The target is the MobA/VirD2-like nuclease domain-containing protein from Nostocales.

Target sequence: MIIIESALTDFLLINKLDRKQQRLMANLVNVGEATPYIVNTFNKRSKLRPRLKKFGIYVKLIFKDIQNVSQEENYQQLLDKYLKDIGWNDLQYIAFITYSSDYAQIEIILNRVISETKIIDLKCLKASRRQYKILHRAYTQMCK

Starting minibinder: RFTPRELRRAIELAIRTVRELADRVDGEARDFNVTINPDDGSAKMTPLLFTAKAVDPIKVYIAP

Computed backbone of the complex, before any changes:
């Protein structure tokens, strides 16, 4: 299992992911909207903190040996549980899923800006053993 | 616990992913510092020579 986290200075990566990958789920944006509307909605939220330059978060989660349990709804539940348990479930985000022969991956674009007065600190980007344990527990439950 | 072969494959996949991300976010990652936890065989990776002006250090955690 692999966790990758990085800060973003723009939301243009949403365009690239949306062109090539399947939308999995979203929060504080309608997952059915056209890509330019989604990017504009993310930009509007980040502008609540106009001095904040690194206002986005990129996350990639990689799961190996996915054979018979790769239903979209299962991954939606896994991601919802993971984000809730790490405390990011109320962030604006859009997630994409990709299936390959050997693994599945989830790519998530999140907005650090919650409101004019509340953001997620970049120090929370740790890709930690704690986050792995949370993710592994959610994954193991999904594979039952 | 990873076998040595499984760990090598996981590190190689993480390296390719970090290089792709660095290119996409106007950055470069040429070398990597990999620290393996001896207790559980998990790994953390840090890109070296990262020159992206718009991206903080990429954080990577690898475990079975």
């Amino acid at each position: 299992m692999i966790i990758i986290e990085s800060a973003l200075t723009d939301f243009l990566l949403i365009n690239k992911l949306d062109r090539k990958q399947q939308r999995l789920m979203a929060n504080l944006v309608n997952v059915g909207e056209a890509t330019p509307y989604i990017v504009n909605t993310f930009n509007k939220r980040s502008k609540l903190r106009p001095r904040l330059k690194k206002f986005g978060i990129y996350v990639k989660l990689i799961f190996k040996d996915i054979q018979n349990v790769s239903q979209e709804e299962n991954y939606q539940q896994l991601l919802d549980k993971y984000l809730k348990d790490i405390g990011w479930n109320d962030l604006q985000y859009i997630a994409f899923i990709t299936y390959s022969s050997d693994y599945a991956q989830i790519e998530i674009i999140l907005n650090r800006v919650i409101s004019e007065t509340k953001i997620i600190d970049l120090k929370c980007l740790k890709a930690s053993r704690r986050q792995y344990k949370i993710l592994h527990r959610a994954y193991t439950q999904m594979c039952k | 616990r990873f076998t040595p072969r499984e760990l090598r494959r996981a590190i190689e996949l993480a390296i390719r992913t970090v290089r792709e991300l660095a290119d996409r976010v106007d950055g470069e990652a040429r070398d990597f510092n990999v620290t393996i936890n001896p207790d559980d065989g998990s790994a953390k990776m840090t890109p070296l020579l990262f020159t992206a002006k718009a991206v903080d250090p990429i954080k990577v955690y690898i475990a079975p």

None of these binders has been made or tested, and all structures and binding effects are predictions.

N37→T in the binder is expected to lower affinity for the target sharply. N37, on the binder's second strand, only grazes target R129, and the candidate cannot be placed reliably on the target. So faint a contact does not explain the loss, and the starting design remains the template.

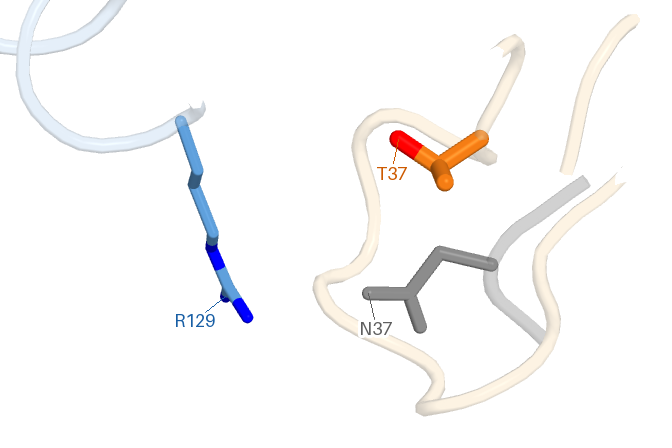
N37→T near target R129, laid onto the template's pose, with the old side chain gray, the new one orange and target residues blue. These views use one predicted model apiece and draw its polar contacts as dashes; some don't hold up in repeat predictions, and the text doesn't count them.

The I58→T candidate is built from the template and is predicted to be a much weaker binder. Binder I58 sits in a loop, lightly touching target I4, E5 and S6. With threonine, the binding position becomes uncertain. Threonine keeps the branch at the β-carbon but adds a hydroxyl, which may be unwelcome beside the nonpolar target I4.

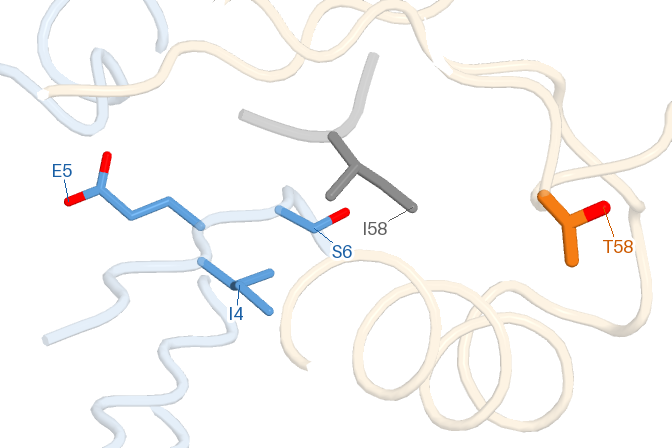
I58→T laid onto the template's pose, with target I4, E5 and S6.

Introducing I58→L into the binder greatly decreases its predicted affinity. The light contact with target I4, E5 and S6 gives way to an unresolved binding mode. Leucine matches isoleucine in size and hydrophobicity but branches farther from the backbone, so shape probably matters here as well.

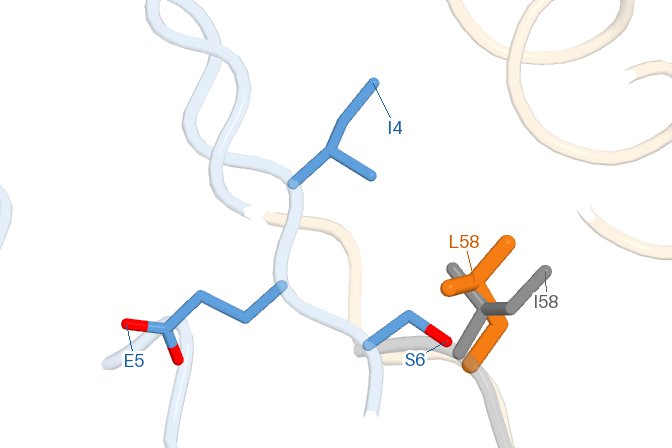
I58→L with target I4, E5 and S6.

The Y61→R candidate's modelled affinity appears far lower than the template's. Y61, on the binder's fourth strand, pairs its backbone with target I3 and lays its ring against target A127, S128, R129 and Y132. Arginine yields no dependable complex, plausibly because it removes the ring and brings positive charge close to target R129.

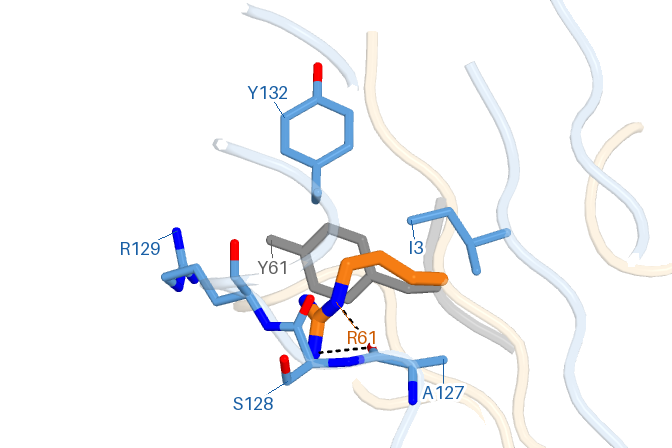
Y61→R with target I3, A127, S128, R129 and Y132.

According to the prediction, the D40→F candidate binds the target much worse than the template. D40, in a binder loop, forms a salt bridge with target R129, while the candidate finds no settled position. Phenylalanine cannot pair with that charge, and its bulk may add to the cost.

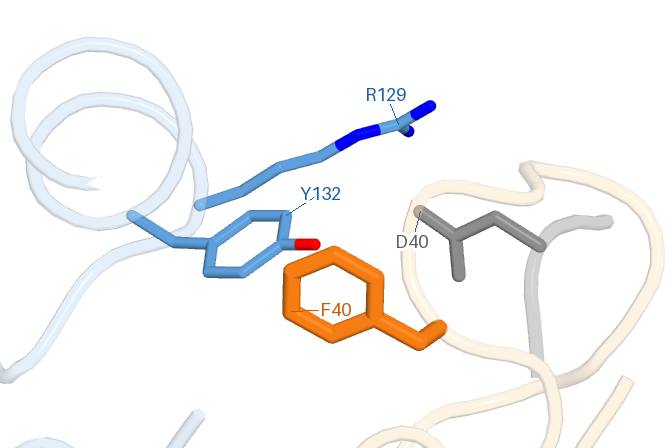
D40→F laid onto the template's pose, with target R129 and Y132.

Y61→H in the binder is expected to reduce affinity steeply. Histidine is aromatic, yet the candidate has no reliable docking arrangement. Its smaller, more polar ring probably cannot replace tyrosine's broad contact with target A127, S128, R129 and Y132.

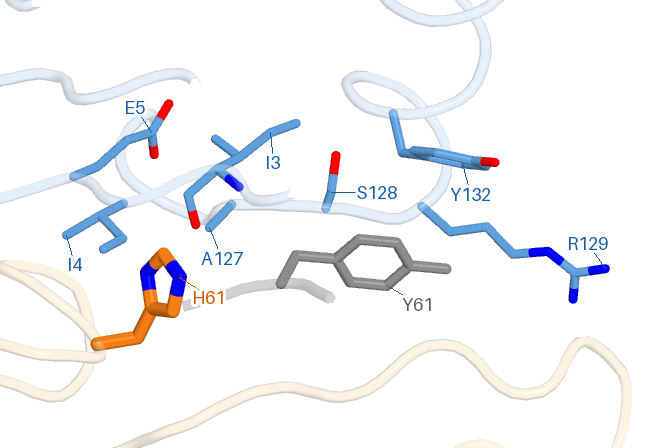
Y61→H laid onto the template's pose, with target I3, I4, E5, A127, S128, R129 and Y132.

Built from the template, the V60→L candidate is by far the weaker binder in the prediction. V60, on the binder's fourth strand, rests against target I4, and leucine leaves the placement in doubt. Valine is compact and favors strands, so the longer leucine may crowd the site or unsettle the strand pairing on either side.

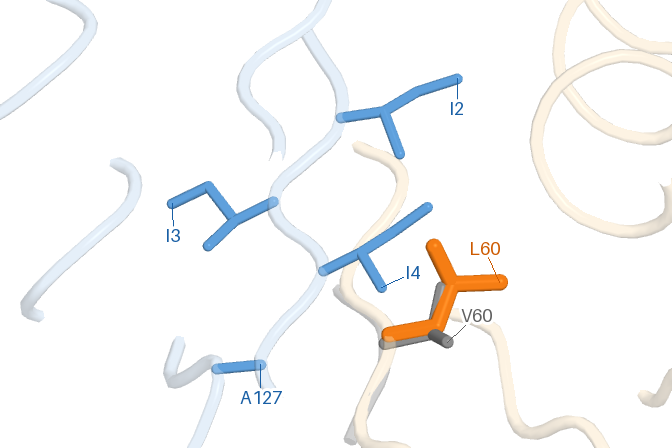
V60→L with target I2, I3, I4 and A127.

Introducing Y61→K into the binder causes a large drop in computed affinity. No clear complex emerges. Lysine offers a thin, flexible chain where tyrosine presents a flat face to target residues A127 to R129 and Y132, and its charge may be repelled by R129.

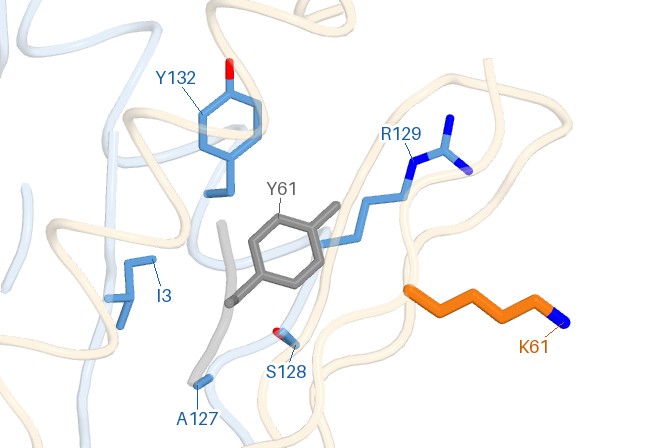
Y61→K laid onto the template's pose, with target I3, A127, S128, R129 and Y132.

The T17→Y candidate's predicted affinity is much lower than the template's. T17, on the binder's first helix, fits against target I4 and K60. With tyrosine the binder has no well-defined seat, which suggests too little room for a large ring between this helix and the target's strands.

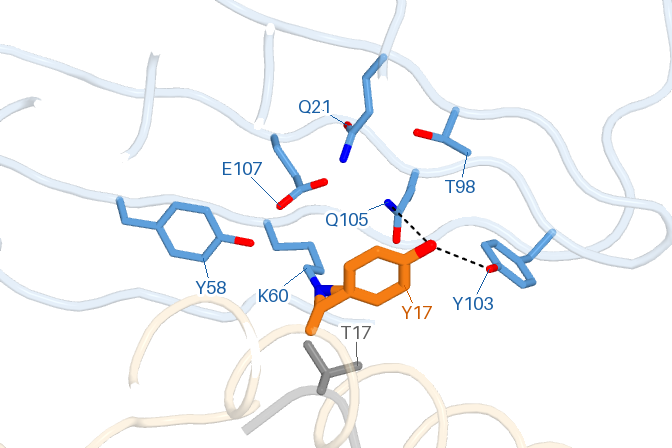
T17→Y with target Q21, Y58, K60, T98, Y103, Q105 and E107.

According to the prediction, the A63→K candidate binds far worse than the template. A63 ends the binder's fourth strand, hydrogen bonding backbone to backbone with target M1 and touching target Y132. The candidate's position cannot be pinned down. A long, charged side chain may not fit where a methyl group sits against that ring.

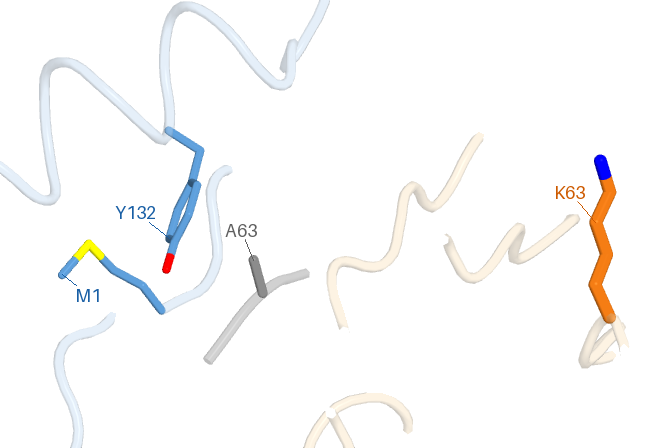
A63→K laid onto the template's pose, with target M1 and Y132.

Y61→V in the binder is expected to weaken binding greatly. Valine suits a strand and carries no charge, but it too gives no trustworthy complex. It is probably too short to cover target A127, S128, R129 and Y132. Taken with arginine, histidine and lysine, this points to tyrosine's large ring as the feature that matters.

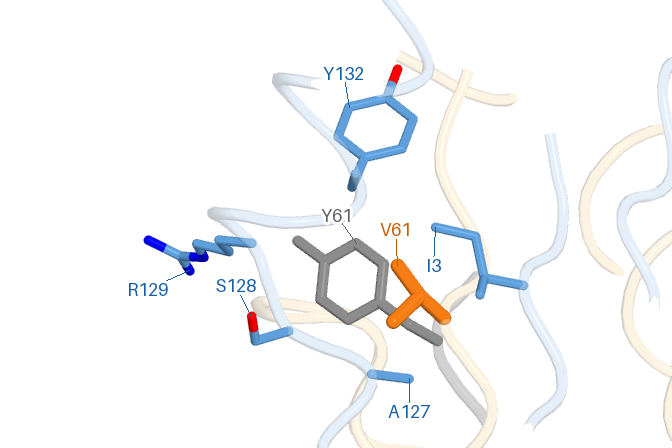
Y61→V with target I3, A127, S128, R129 and Y132.

The L21→K candidate, built from the template, is modelled as a much weaker binder. L21, on the binder's first helix, makes a hydrophobic contact with target Y58. Lysine leaves the binding mode uncertain, perhaps because a charged group is costly to bury in that spot.

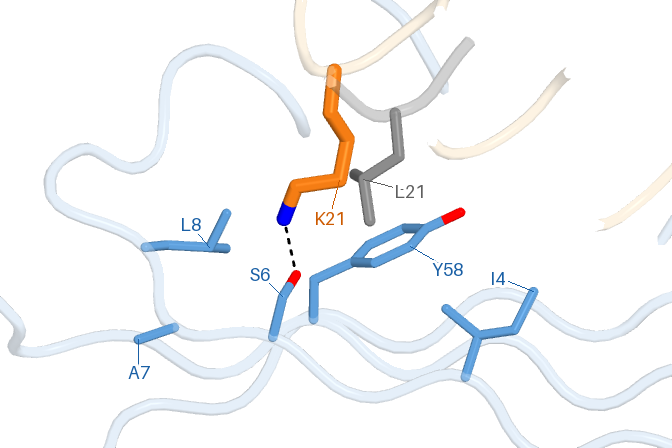
L21→K with target I4, S6, A7, L8 and Y58.

Introducing P64→A into the binder greatly increases its predicted affinity, and this candidate becomes the template. The backbone of this terminal residue hydrogen bonds to target Y132 both before and after the mutation. The changes appear elsewhere: binder T17 gains contact with target I62, and binder R24 forms a salt bridge with target E107, though it also nears the like charge of target K60. Removing proline's rigid ring may let the strand end relax and the binder seat better, but the local contacts do not explain the gain.

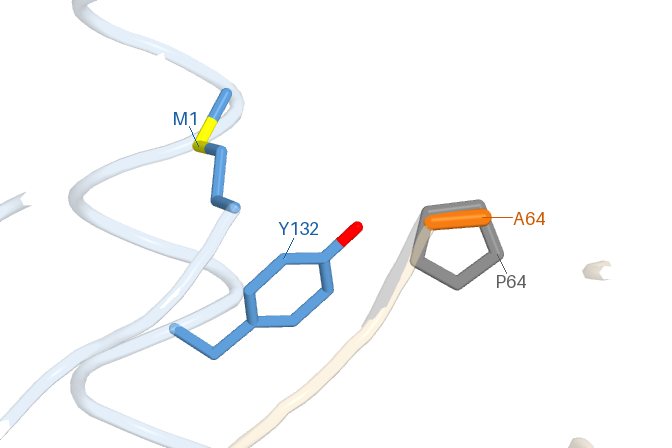
P64→A with target M1 and Y132.

The I58→V candidate's predicted affinity is higher than the template's, and the mutation is carried forward alongside P64→A. Where isoleucine only brushes target I4, E5 and S6, valine settles against I4. Nearby, binder A54 gains contact with target D10, and binder D56 with target A7. Valine stays nonpolar and β-branched, a combination that threonine and leucine lack, and its smaller size may let the loop lie closer to the target.

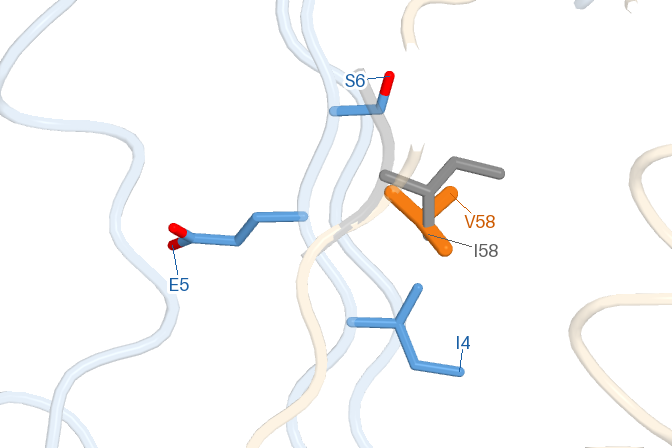
I58→V with target I4, E5 and S6.

According to the prediction, the D56→T candidate binds about as well as the template, which stays as it is. In this binder loop, either residue uses its backbone to hydrogen bond with target S6 and A7, and either touches target A7 and K54. Threonine gives up the salt bridge with K54 but adds a side-chain hydrogen bond to the backbone of A7. The exchange may balance out, or the shared backbone contacts may simply matter more.

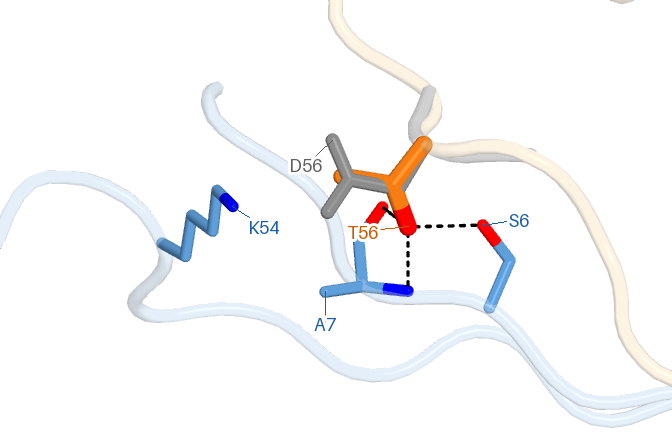
D56→T with target S6, A7 and K54.

R8→E in the binder is expected to lower affinity substantially. R8, on the binder's first helix, has no lasting contact with the target, yet the candidate cannot be docked with any certainty. The contacts offer no explanation, although reversing the charge might disturb the binder's own fold.

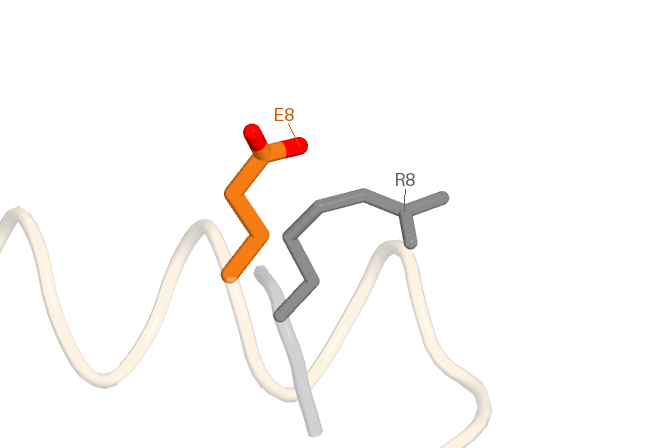
R8→E, with no target residue close enough to be drawn.

Built from the template, the R24→N candidate is predicted to be a far weaker binder. R24, on the binder's first helix, lies against target L17, forms a salt bridge with target E107 and hydrogen bonds through its backbone to target K16. Asparagine gives no settled complex. It is short, polar and poorly suited to helices, so it may lose the contact with L17 and weaken the helix.

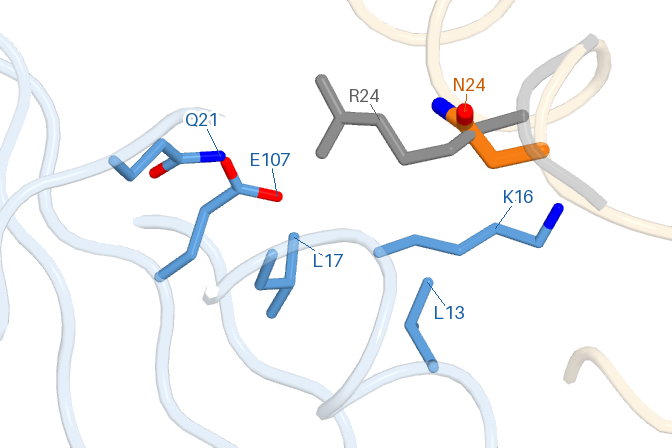
R24→N laid onto the template's pose, with target L13, K16, L17, Q21 and E107.

Introducing R24→M into the binder leaves its predicted affinity about unchanged, and the template keeps arginine. Methionine loses the salt bridge with target E107 and the hydrogen bond to target K16, but lies along target L13, K16 and L17. The charge therefore seems dispensable. What arginine and methionine share, and asparagine lacks, is a long, helix-friendly side chain with a nonpolar stretch to set against this target helix.

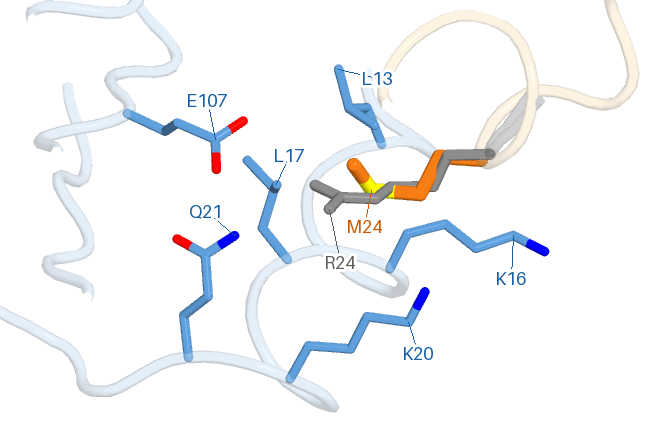
R24→M with target L13, K16, L17, K20, Q21 and E107.

The V25→S candidate's computed affinity is far lower than the template's, so the mutation is not kept. V25, on the binder's first helix, just reaches target L13, while serine makes no persistent target contact. Along the helix, binder A14, T17 and L21 lose their contacts with target I2, I62 and L13, respectively. Binder E6 and R9 gain salt bridges with target K64 and D102, and binder A10 meets target I2. Valine may help hold the helix in position, and the new contacts apparently do not make up for the lost hydrophobic ones.

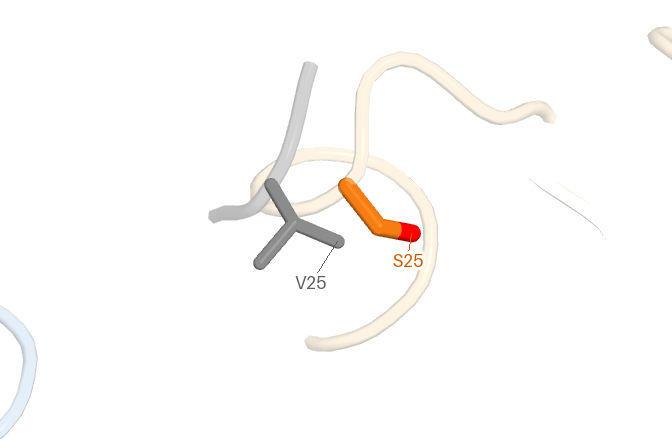
V25→S with the template laid onto the candidate's pose and no target residue close enough to be drawn.

The best design overall carries I58→V and P64→A. It is predicted to bind far better than the starting design, and its modelled interface is well defined.

Final sequence: RFTPRELRRAIELAIRTVRELADRVDGEARDFNVTINPDDGSAKMTPLLFTAKAVDPVKVYIAA

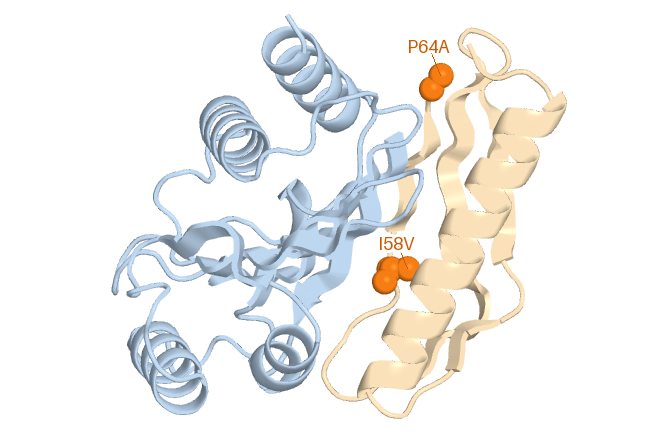
The final complex, with the target pale blue, the binder pale orange and the side chains that differ from the start shown as orange spheres.

The predictions favor a binder that pairs with the target's N-terminal strand, with binder K59, Y61 and A63 hydrogen bonding through their backbones to target E5, I3 and M1. The preceding loop extends this pairing to target A7 and T9. Along this stretch, they favor compact, β-branched valines at binder positions 58 and 60 against target I4, and tyrosine at 61 against target A127 to R129 and Y132. Alanine is preferred to lysine at 63 and to proline at 64. Binder D40 is best kept as a charged partner for target R129, whereas position 56 accepts aspartate or threonine.

On the binder's first helix, the predictions favor a small threonine at 17 against target I4, K60 and I62, and leucine at 21 against target L13 and Y58. Position 24 suits a long side chain, arginine or methionine, against target L17, and position 25 suits the nonpolar valine. The changes to avoid are added bulk at binder positions 17, 60 and 63, leucine or threonine at 58, loss of the tyrosine at 61, positive charge at 21, and short polar residues at 24 and 25. Binder R8 and N37 are also best retained, despite having little or no contact with the target.